Substitutions in a minibinder against a bacterial DUF4326 domain-containing protein

Target, the DUF4326 domain-containing protein: MPERIQQRRTAGWRKPENTVSVARPGPWGNPWRVGQSALIEWPYAAPTGTPVQVREVPVTAVLAVELYRIAIGPAADEVRAELAGKNLMCFCPLDQPCHADVLLEIANG

Starting binder, 83 residues: MIIEVDGKRFEFDLDKFQVTGPKAVVKAHGTSGYYIFELEDDDNTYTFMIHDTRDKNGELSYKAFLVITDKNGKQRTKFLNIQ

Predicted complex (target, then binder):
């Protein structure tokens, strides 16, 4: 069963077999950075297509993952083709939300 | 394909994974149908997430998500539909 792995920068750490990094830079990276503010236009969220509001919000781990889910959704076939059956690694602590969880879900669901 | 943002013009050749724009360091990654480009100028990093789609007649269109990150890490997110 493919799993999320915490990528490390420490000396001696090595990438496990059958494992792909989904950290930035790369096609699977999450461009939203936790701990920063983001100015977000919410017309995407409005059912009628009318902009809800432009808001400046802090980017939490949860929000970064939610934005990633929206952005990567159209690429679901590509995610399956490239990532199915592979462990995915990123620097995020395993006890925090990470876009790698979204990719595992899409690739293997 | 051309995207204009903040008076800057970014011209993409997706088949070659290439982009031309204001004097920026270009990085491009992707698979067929999904493209990510990261470019920089003196002030910002631009991350384009571009998806191609085809209509019922086989005509290409594109959806793109643009994240602009300033030097302090503050981000602007834009959702784009492109011909």
């Amino acid at each position: 069963m493919p799993e999320r792995i915490q990528q490390r920068r420490t000396a001696g750490w090595r990438k496990p077999e059958n494992t792909v990094s989904v950290a930035r830079p790369g096609p699977w990276g999450n461009p939203w950075r936790v701990g920063q503010s983001a100015l977000i236009e919410w017309p995407y969220a409005a059912p009628t297509g009318t902009p809800v509001q432009v808001r400046e919000v802090p980017v939490t781990a949860v929000l970064a993952v939610e934005l990633y889910r929206i952005a990567i959704g159209p690429a679901a076939d590509e995610v399956r083709a490239e990532l199915a059956g592979k462990n995915l690694m990123c620097f995020c602590p395993l006890d925090q939300p990470c876009h790698a969880d979204v990719l595992l879900e899409i690739a293997n669901g | 394909m051309i995207i204009e943002v903040d008076g800057k013009r970014f011209e993409f050749d997706l088949d070659k994974f290439q982009v031309t724009g204001p004097k920026a360091v270009v990085k491009a990654h992707g698979t067929s149908g999904y493209y990510i480009f990261e470019l920089e100028d003196d002030d910002n990093t631009y991350t384009f997430m571009i998806h191609d789609t085809r209509d019922k007649n086989g005509e290409l269109s594109y959806k793109a998500f643009l994240v602009i990150t300033d030097k302090n890490g503050k981000q602007r997110t834009k959702f784009l539909n492109i011909q």

The binder's strands cover a target loop containing Pro27, Trp28, Pro31 and Trp32 and a largely helical stretch from Ile70 to Glu82. Its last strand pairs with the target backbone at Ser37 and Leu39. All structures and binding changes described here are computational predictions, not observations. Below, residues belong to the binder unless assigned to the target, and the parent sequence is the best design at that point.

Trial 1. Valine is put in place of Thr31, which rests against target Glu82. The model returns essentially unaltered binding, and the parent sequence stays. Val31 also reaches target Trp28 and Glu78, but the added packing may only offset the loss of a hydroxyl near acidic side chains.

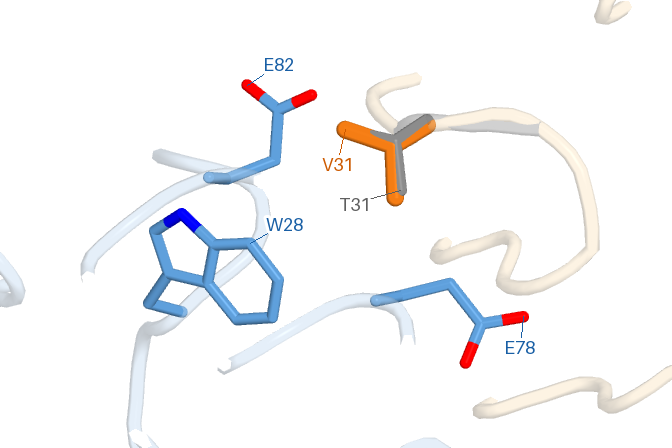
Valine (new side chain, orange) in place of Thr31 (old, gray), with target Trp28, Glu78 and Glu82 (blue). Each close-up shows one of several predicted models, with close polar atoms joined by dashes; only those that persist from model to model count as bonds in the text.

Trial 2. Histidine stands in place of Gly73, which grazes target Gln36 and Ser37, and tyrosine in place of Thr77, which hydrogen-bonds to target Trp32 and contacts its Ile40. The binder is now predicted to bind less readily, and both are dropped. No reliable bound arrangement emerges. Tyrosine may crowd the strand pairing, although its effect is not isolated.

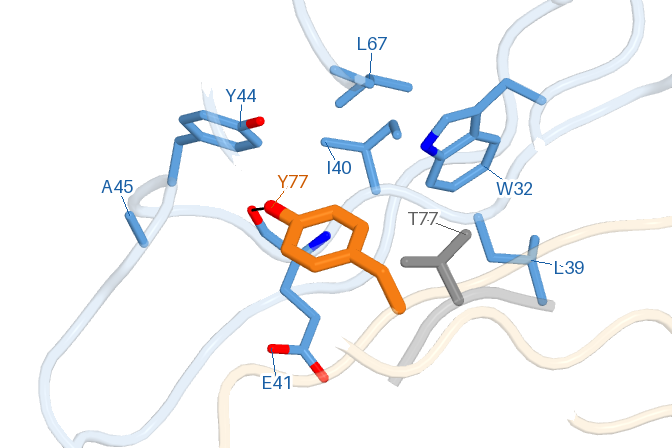
Tyrosine in place of Thr77, with target residues including Trp32, Leu39 and Ile40.

Trial 3. Leucine is put in place of Phe65, which lies against target Ile70 and Ala71. According to the prediction, this makes the binder worse at holding the target, so phenylalanine stays. The new contacts are uncertain, but this surface may prefer a flat ring to a branched chain.

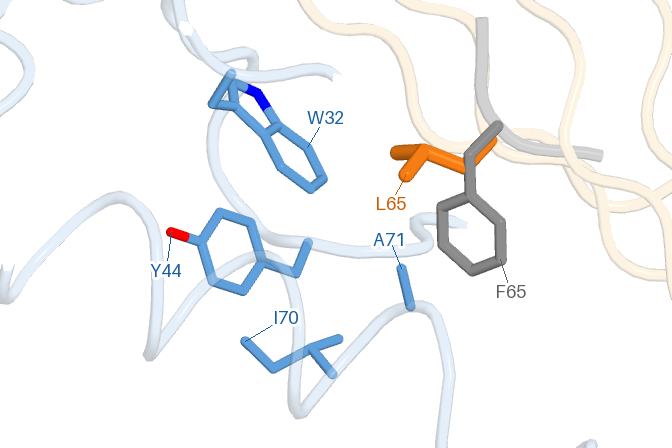
Leucine in place of Phe65, with target Trp32, Tyr44, Ile70 and Ala71.

Trial 4. Valine stands in place of Ile36, which contacts target Pro27. The computed call is better binding, and Val36 enters the parent sequence. It touches the same proline, so the contacts do not explain the gain; the shorter chain may simply fit more easily.

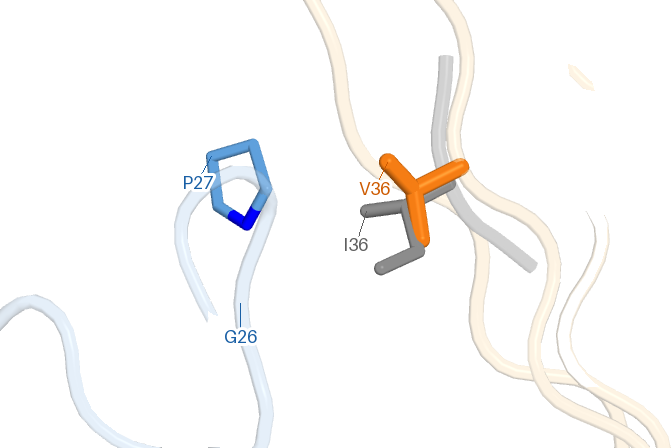
Valine in place of Ile36, with target Gly26 and Pro27.

Trial 5. Glutamate is put in place of Lys27 and glycine in place of Ser32; the old residues only brush target Pro25 and Glu78, respectively. Predicted affinity is higher than for the parent sequence, and both are kept. Glu27 meets target Pro25 and hydrogen-bonds to the backbone of target Gly26. Thr31 gains contact with target Trp28 and a hydrogen bond to target Glu82, while the Gly33 backbone bonds to target Glu78. Glycine's flexibility plausibly lets this loop settle against the helix.

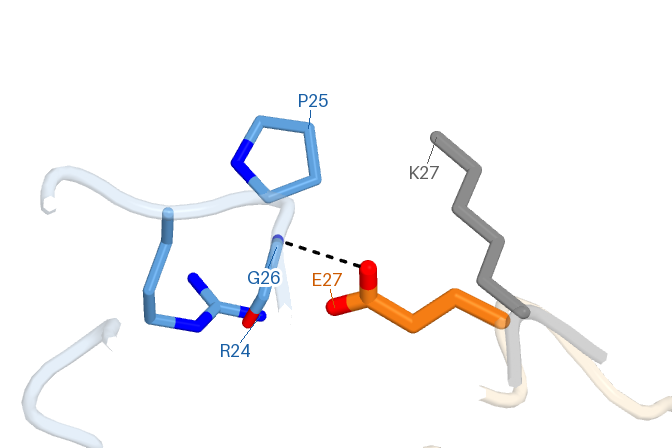
Glutamate in place of Lys27, with target Arg24, Pro25 and Gly26.

Trial 6. Tyrosine stands in place of Val67, leucine in place of Gly73 and isoleucine in place of Thr77. Val67 contacts target Pro31 and Trp32, Gly73 skims target Gln36, and Thr77 hydrogen-bonds to target Trp32. The model returns severely impaired binding, and none is kept. Tyr67 adds target Arg33, Leu73 remains peripheral, and Ile77 preserves the strand pairing but cannot hydrogen-bond to the tryptophan. That loss or the bulk of Tyr67 could be responsible.

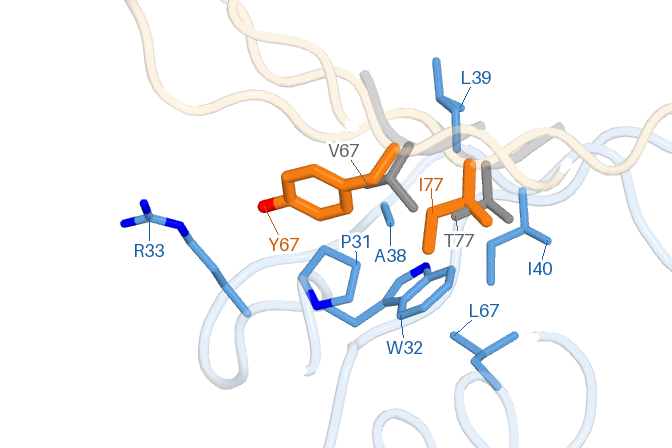
Isoleucine in place of Thr77 and tyrosine in place of Val67, with target residues including Pro31, Trp32 and Arg33.

Trial 7. Aspartate is put in place of His29, which covers target Gly26 and Pro27, and threonine in place of Gly32, which grazes target Glu78. The binder is now expected to bind far less readily, and both are discarded. Asp29 retains only the proline contact, and the contacts gained by Thr31 and Gly33 in trial 5 disappear. Losing the ring and restricting the loop may both contribute.

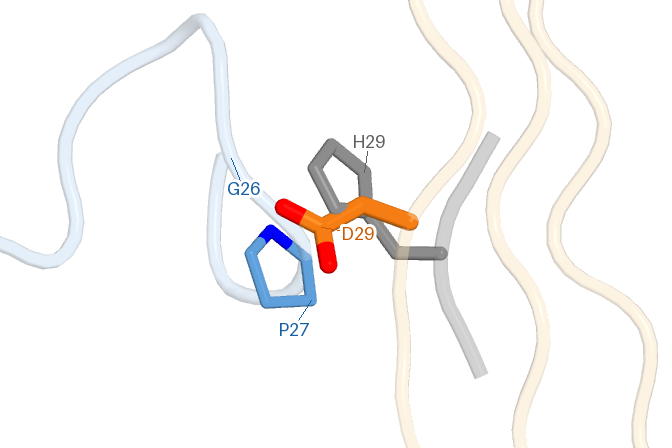
Aspartate in place of His29, with target Gly26 and Pro27.

Trial 8. Lysine stands in place of Glu27, which engages target Pro25 and Gly26, and arginine in place of Val36, which touches target Pro27. By prediction, the binder is hardly better or worse at holding the target, and the parent sequence stays. Arg36 hydrogen-bonds to the target backbone at Pro27 and Gly29, but the bond to target Gly26 is lost, as is the salt bridge from Glu38 to target Arg24. Gains and losses may cancel.

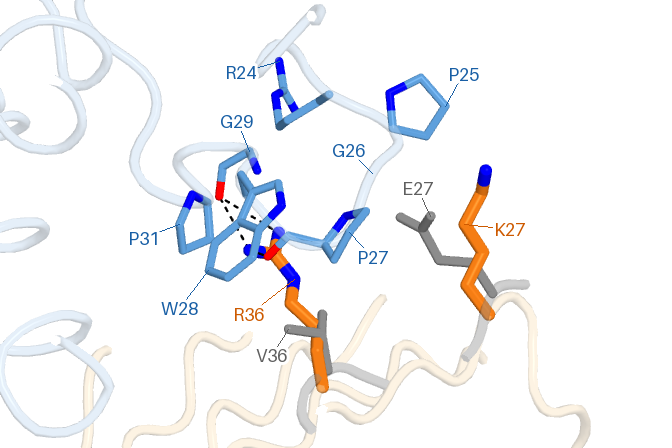
Arginine in place of Val36 and lysine in place of Glu27, with target Arg24 through Gly29 and Pro31.

Trial 9. Aspartate is put in place of His29, and valine in place of both Glu38 and Thr77. The old residues respectively cover target Gly26 and Pro27, form a salt bridge with target Arg24, and hydrogen-bond to target Trp32. The computed call is much worse binding, and all are dropped. The binder cannot be placed reliably; removing two polar links and a ring together is a plausible cause.

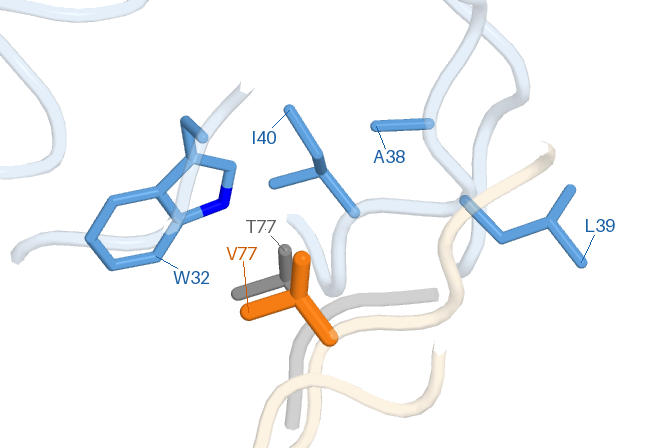
Valine in place of Thr77, with target Trp32, Ala38, Leu39 and Ile40.

Trial 10. Lysine stands in place of Glu27, and isoleucine in place of both Thr31 and Glu38. The old residues make polar links to target Gly26, Glu82 and Arg24, respectively. Modelled affinity is lower than for the parent sequence, which is retained. Ile31 contacts target Trp28, Glu78 and Glu82, and Ile38 meets target Pro25. This packing apparently fails to repay the loss of all three links and of the hydrogen bond from Tyr34 to target Pro27.

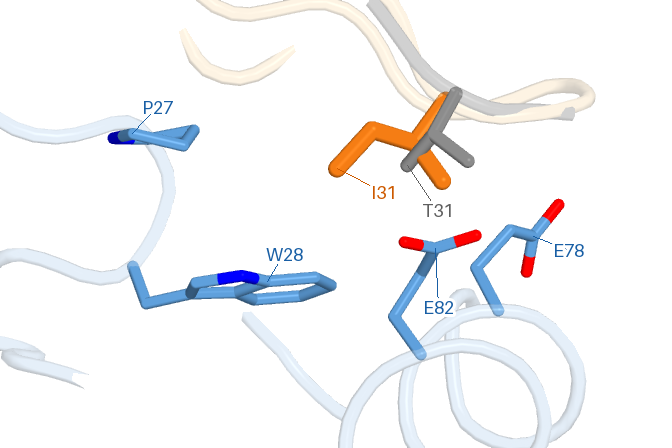
Isoleucine in place of Thr31, with target Pro27, Trp28, Glu78 and Glu82.

Trial 11. Asparagine is put in place of His29, and isoleucine in place of both Phe65 and Val67. On the target, His29 touches Gly26 and Pro27, Phe65 touches Ile70 and Ala71, and Val67 touches Pro31 and Trp32. The model returns greatly impaired binding, and none is kept. Ile67 keeps its partners, Asn29 loses target Gly26, and Ile65 trades target Ile70 for Trp32. Glu27 also disengages. Removing two rings may loosen the fit.

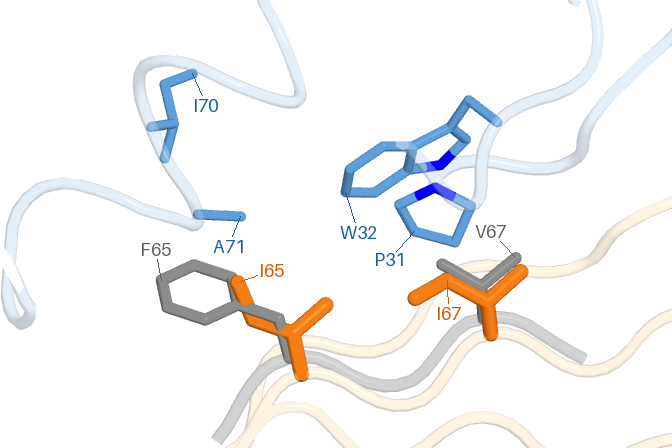
Isoleucine in place of Phe65 and Val67, with target Pro31, Trp32, Ile70 and Ala71.

Trial 12. Asparagine stands in place of Gly32, which scarcely reaches target Glu78. The binder is now predicted to bind less readily, so glycine stays. Asn32 makes equally little contact, but Thr31 loses target Trp28 and its bond to target Glu82, and Gly33 loses its bond to target Glu78. This single substitution suggests that glycine acts through loop shape, positioning its neighbours.

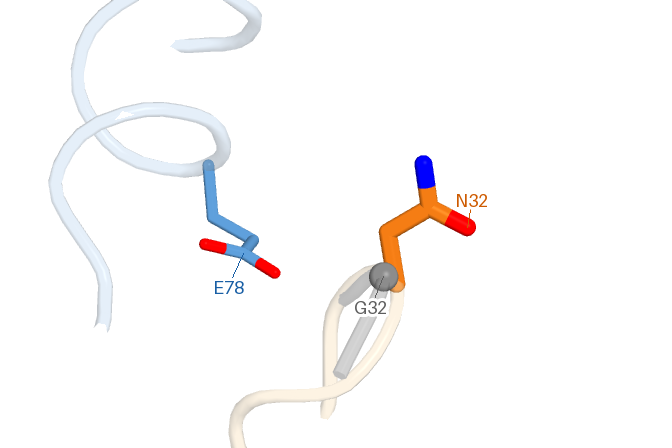
Asparagine in place of Gly32, with target Glu78.

Trial 13. Valine is put in place of Thr31, which touches target Trp28 and Glu78 and hydrogen-bonds to target Glu82, and glutamate in place of Asn81, which has no stable partner. According to the prediction, the binder holds the target better, and both are adopted. Val31 gives up the hydrogen bond but contacts all three residues plus target Pro27, while Glu81 remains free. Nonpolar packing may help, but valine alone is neutral in trial 1, so the intervening substitutions or Glu81 may matter.

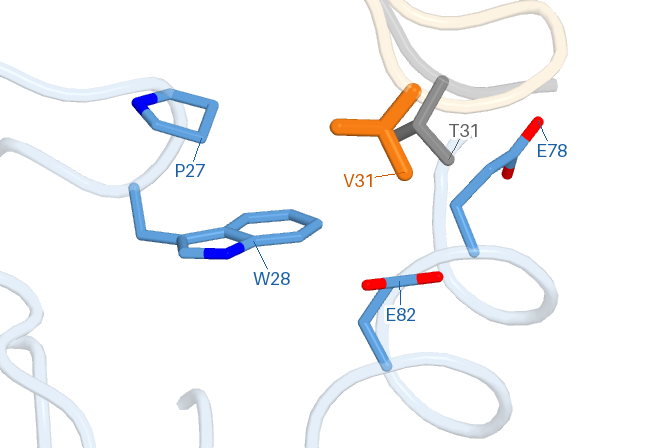
Valine in place of Thr31, with target Pro27, Trp28, Glu78 and Glu82.

Trial 14. Valine stands in place of Glu38, the salt-bridge partner of target Arg24, and arginine in place of His51, which hydrogen-bonds to the backbone of target Ala71 and contacts its Ile72, Pro74 and Ala75. The computed call is far worse binding, and both are dropped. No dependable complex results. A long, charged arginine may suit this compact nonpolar patch poorly, though valine could share responsibility.

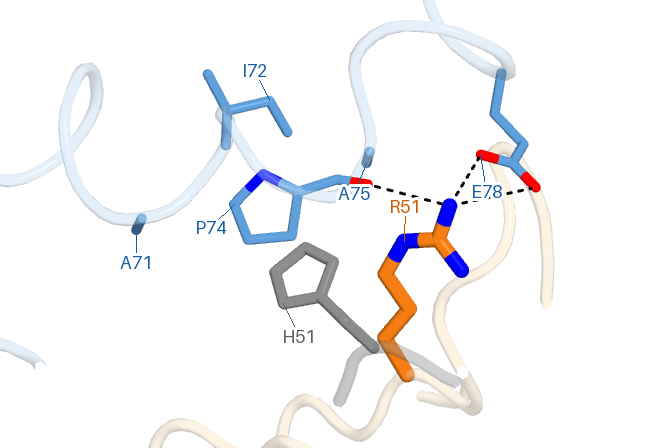
Arginine in place of His51, with target Ala71, Ile72, Pro74, Ala75 and Glu78.

Trial 15. Asparagine is put in place of Gly33, isoleucine in place of Glu38 and histidine in place of Phe65. The old residues respectively bond to target Glu78, pair with target Arg24, and cover target Ile70 and Ala71. Predicted affinity is higher, and all three join the parent sequence. Asn33 keeps the backbone bond, and Ile38 rests against the arginine. His65 preserves the ring contacts and hydrogen-bonds to target Tyr44, while Thr77, Phe79 and Glu81 engage target Tyr44, Ala45 and Thr48, respectively. A polar ring may help recruit this target loop, although no substitution is isolated.

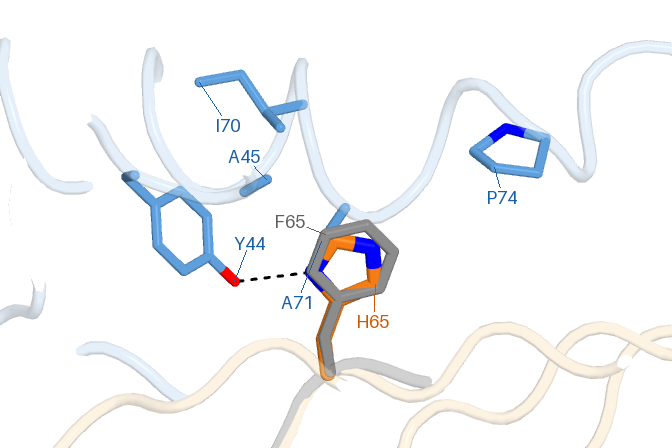
Histidine in place of Phe65, with target Tyr44, Ala45, Ile70, Ala71 and Pro74.

Trial 16. Asparagine stands in place of Glu27, aspartate in place of His29 and serine in place of Gln75. Glu27 by now forms a salt bridge with target Arg24, both it and His29 hydrogen-bond to target Gly26, and Gln75 bonds to the target backbone at Pro31 and Arg33. The binder is expected to bind much less readily, and none is kept. Its placement is uncertain. Serine is probably too short for glutamine's bonds, and the other substitutions remove a charge pair and a ring.

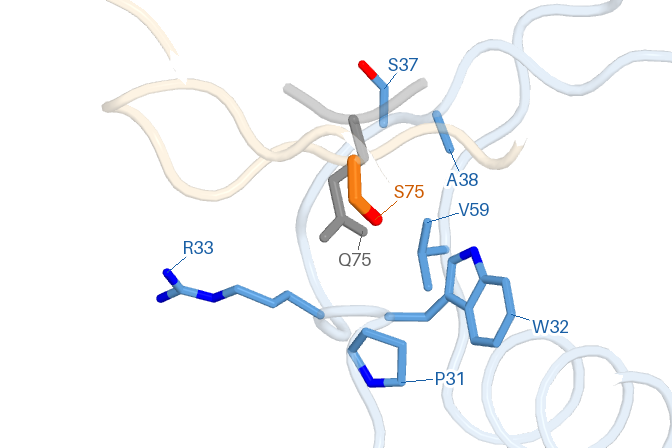
Serine in place of Gln75, overlaid on the parent's pose, with target residues including Pro31, Trp32 and Arg33.

Trial 17. Aspartate is put in place of Val25, which makes no lasting target contact. The model returns about the same binding, and valine stays. Asp25 also finds no partner, which probably explains why the charge is tolerated.

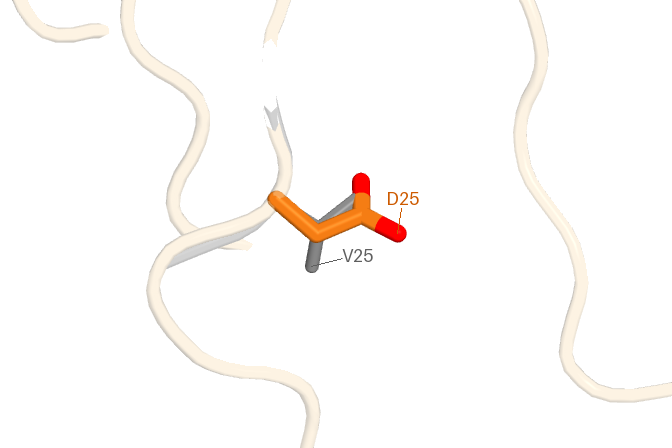
Aspartate in place of Val25, with no target residue near enough to show.

Trial 18. Isoleucine stands in place of Tyr34, alanine in place of Lys78 and tyrosine in place of Phe79. Tyr34 hydrogen-bonds to the backbone of target Pro27 and contacts its Trp28, Ile72, Ala75 and Glu78; Lys78 pairs with target Glu41, and Phe79 touches target Ala45. By prediction, the binder is far worse at holding the target, and all are discarded. Tyr79 adds target Tyr44, but Ile34 reaches only target Ala75 and Glu78, and Ala78 forfeits the salt bridge. Losing Tyr34's span from loop to helix likely contributes.

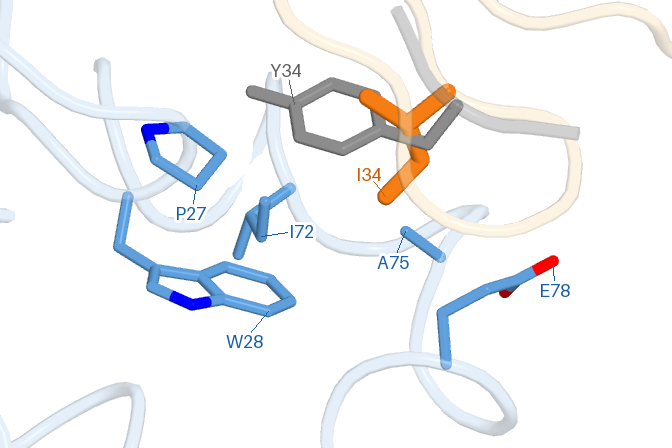
Isoleucine in place of Tyr34, with target Pro27, Trp28, Ile72, Ala75 and Glu78.

Trial 19. Lysine is put in place of Ala24 and leucine in place of Lys63; neither old residue steadily touches the target. The computed call is no appreciable difference, and the parent sequence stays. Lys24 remains free and Leu63 only brushes target Pro74, suggesting that both positions are peripheral.

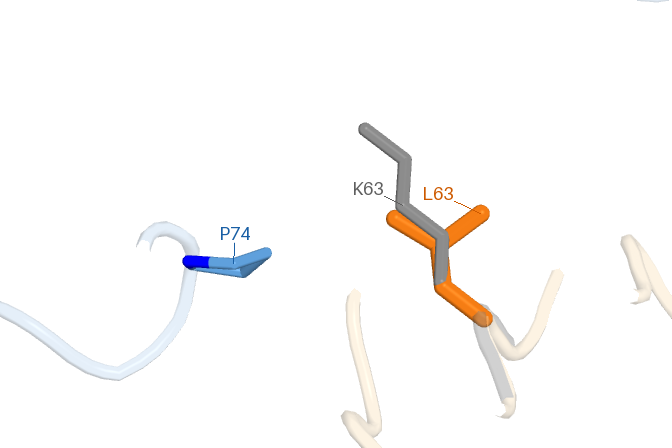
Leucine in place of Lys63, with target Pro74.

The best design is that of trial 15, which carries Glu27, Val31, Gly32, Asn33, Val36, Ile38, His65 and Glu81. It is predicted to bind far better than the starting binder, with a confidently modelled interface.

Final binder: MIIEVDGKRFEFDLDKFQVTGPKAVVEAHGVGNYYVFILEDDDNTYTFMIHDTRDKNGELSYKAHLVITDKNGKQRTKFLEIQ

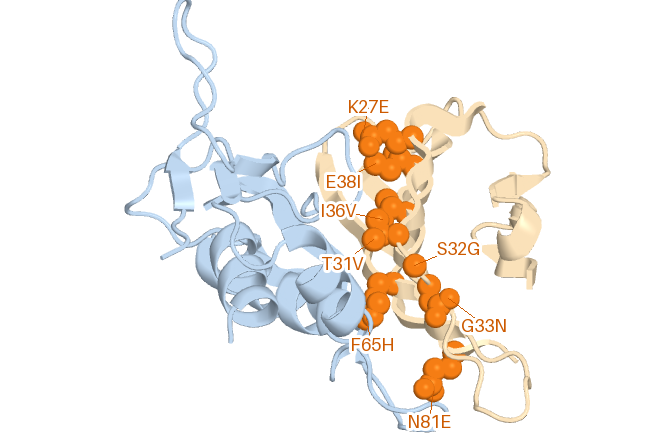
The final complex, with the target pale blue, the binder pale orange and side chains that differ from the start as orange spheres.

The predictions favor a binder that holds the target's proline-containing loop, helical stretch and exposed strand together. Along the loop, they favor acidic Glu27 near target Arg24, the His29 ring over target Gly26 and Pro27, and compact valines at binder positions 31, 36 and 67. Toward the helices, they favor flexible Gly32 and rings that both pack and hydrogen-bond: Tyr34, His51 and His65, the last also reaching target Tyr44. Along the strand, Gln75 and Thr77 supplement backbone pairing with side-chain hydrogen bonds. Binder position 38 accepts glutamate or isoleucine, and positions 24, 25 and 63 appear tolerant.

Single substitutions argue against asparagine at binder position 32, leucine at 65 and isoleucine at 36. The predictions also disfavor aspartate or asparagine at 29, isoleucine at 34, valine at 38, arginine at 51, serine at 75 and replacement of Val67 or Thr77, but less certainly, since each occurs only alongside other substitutions.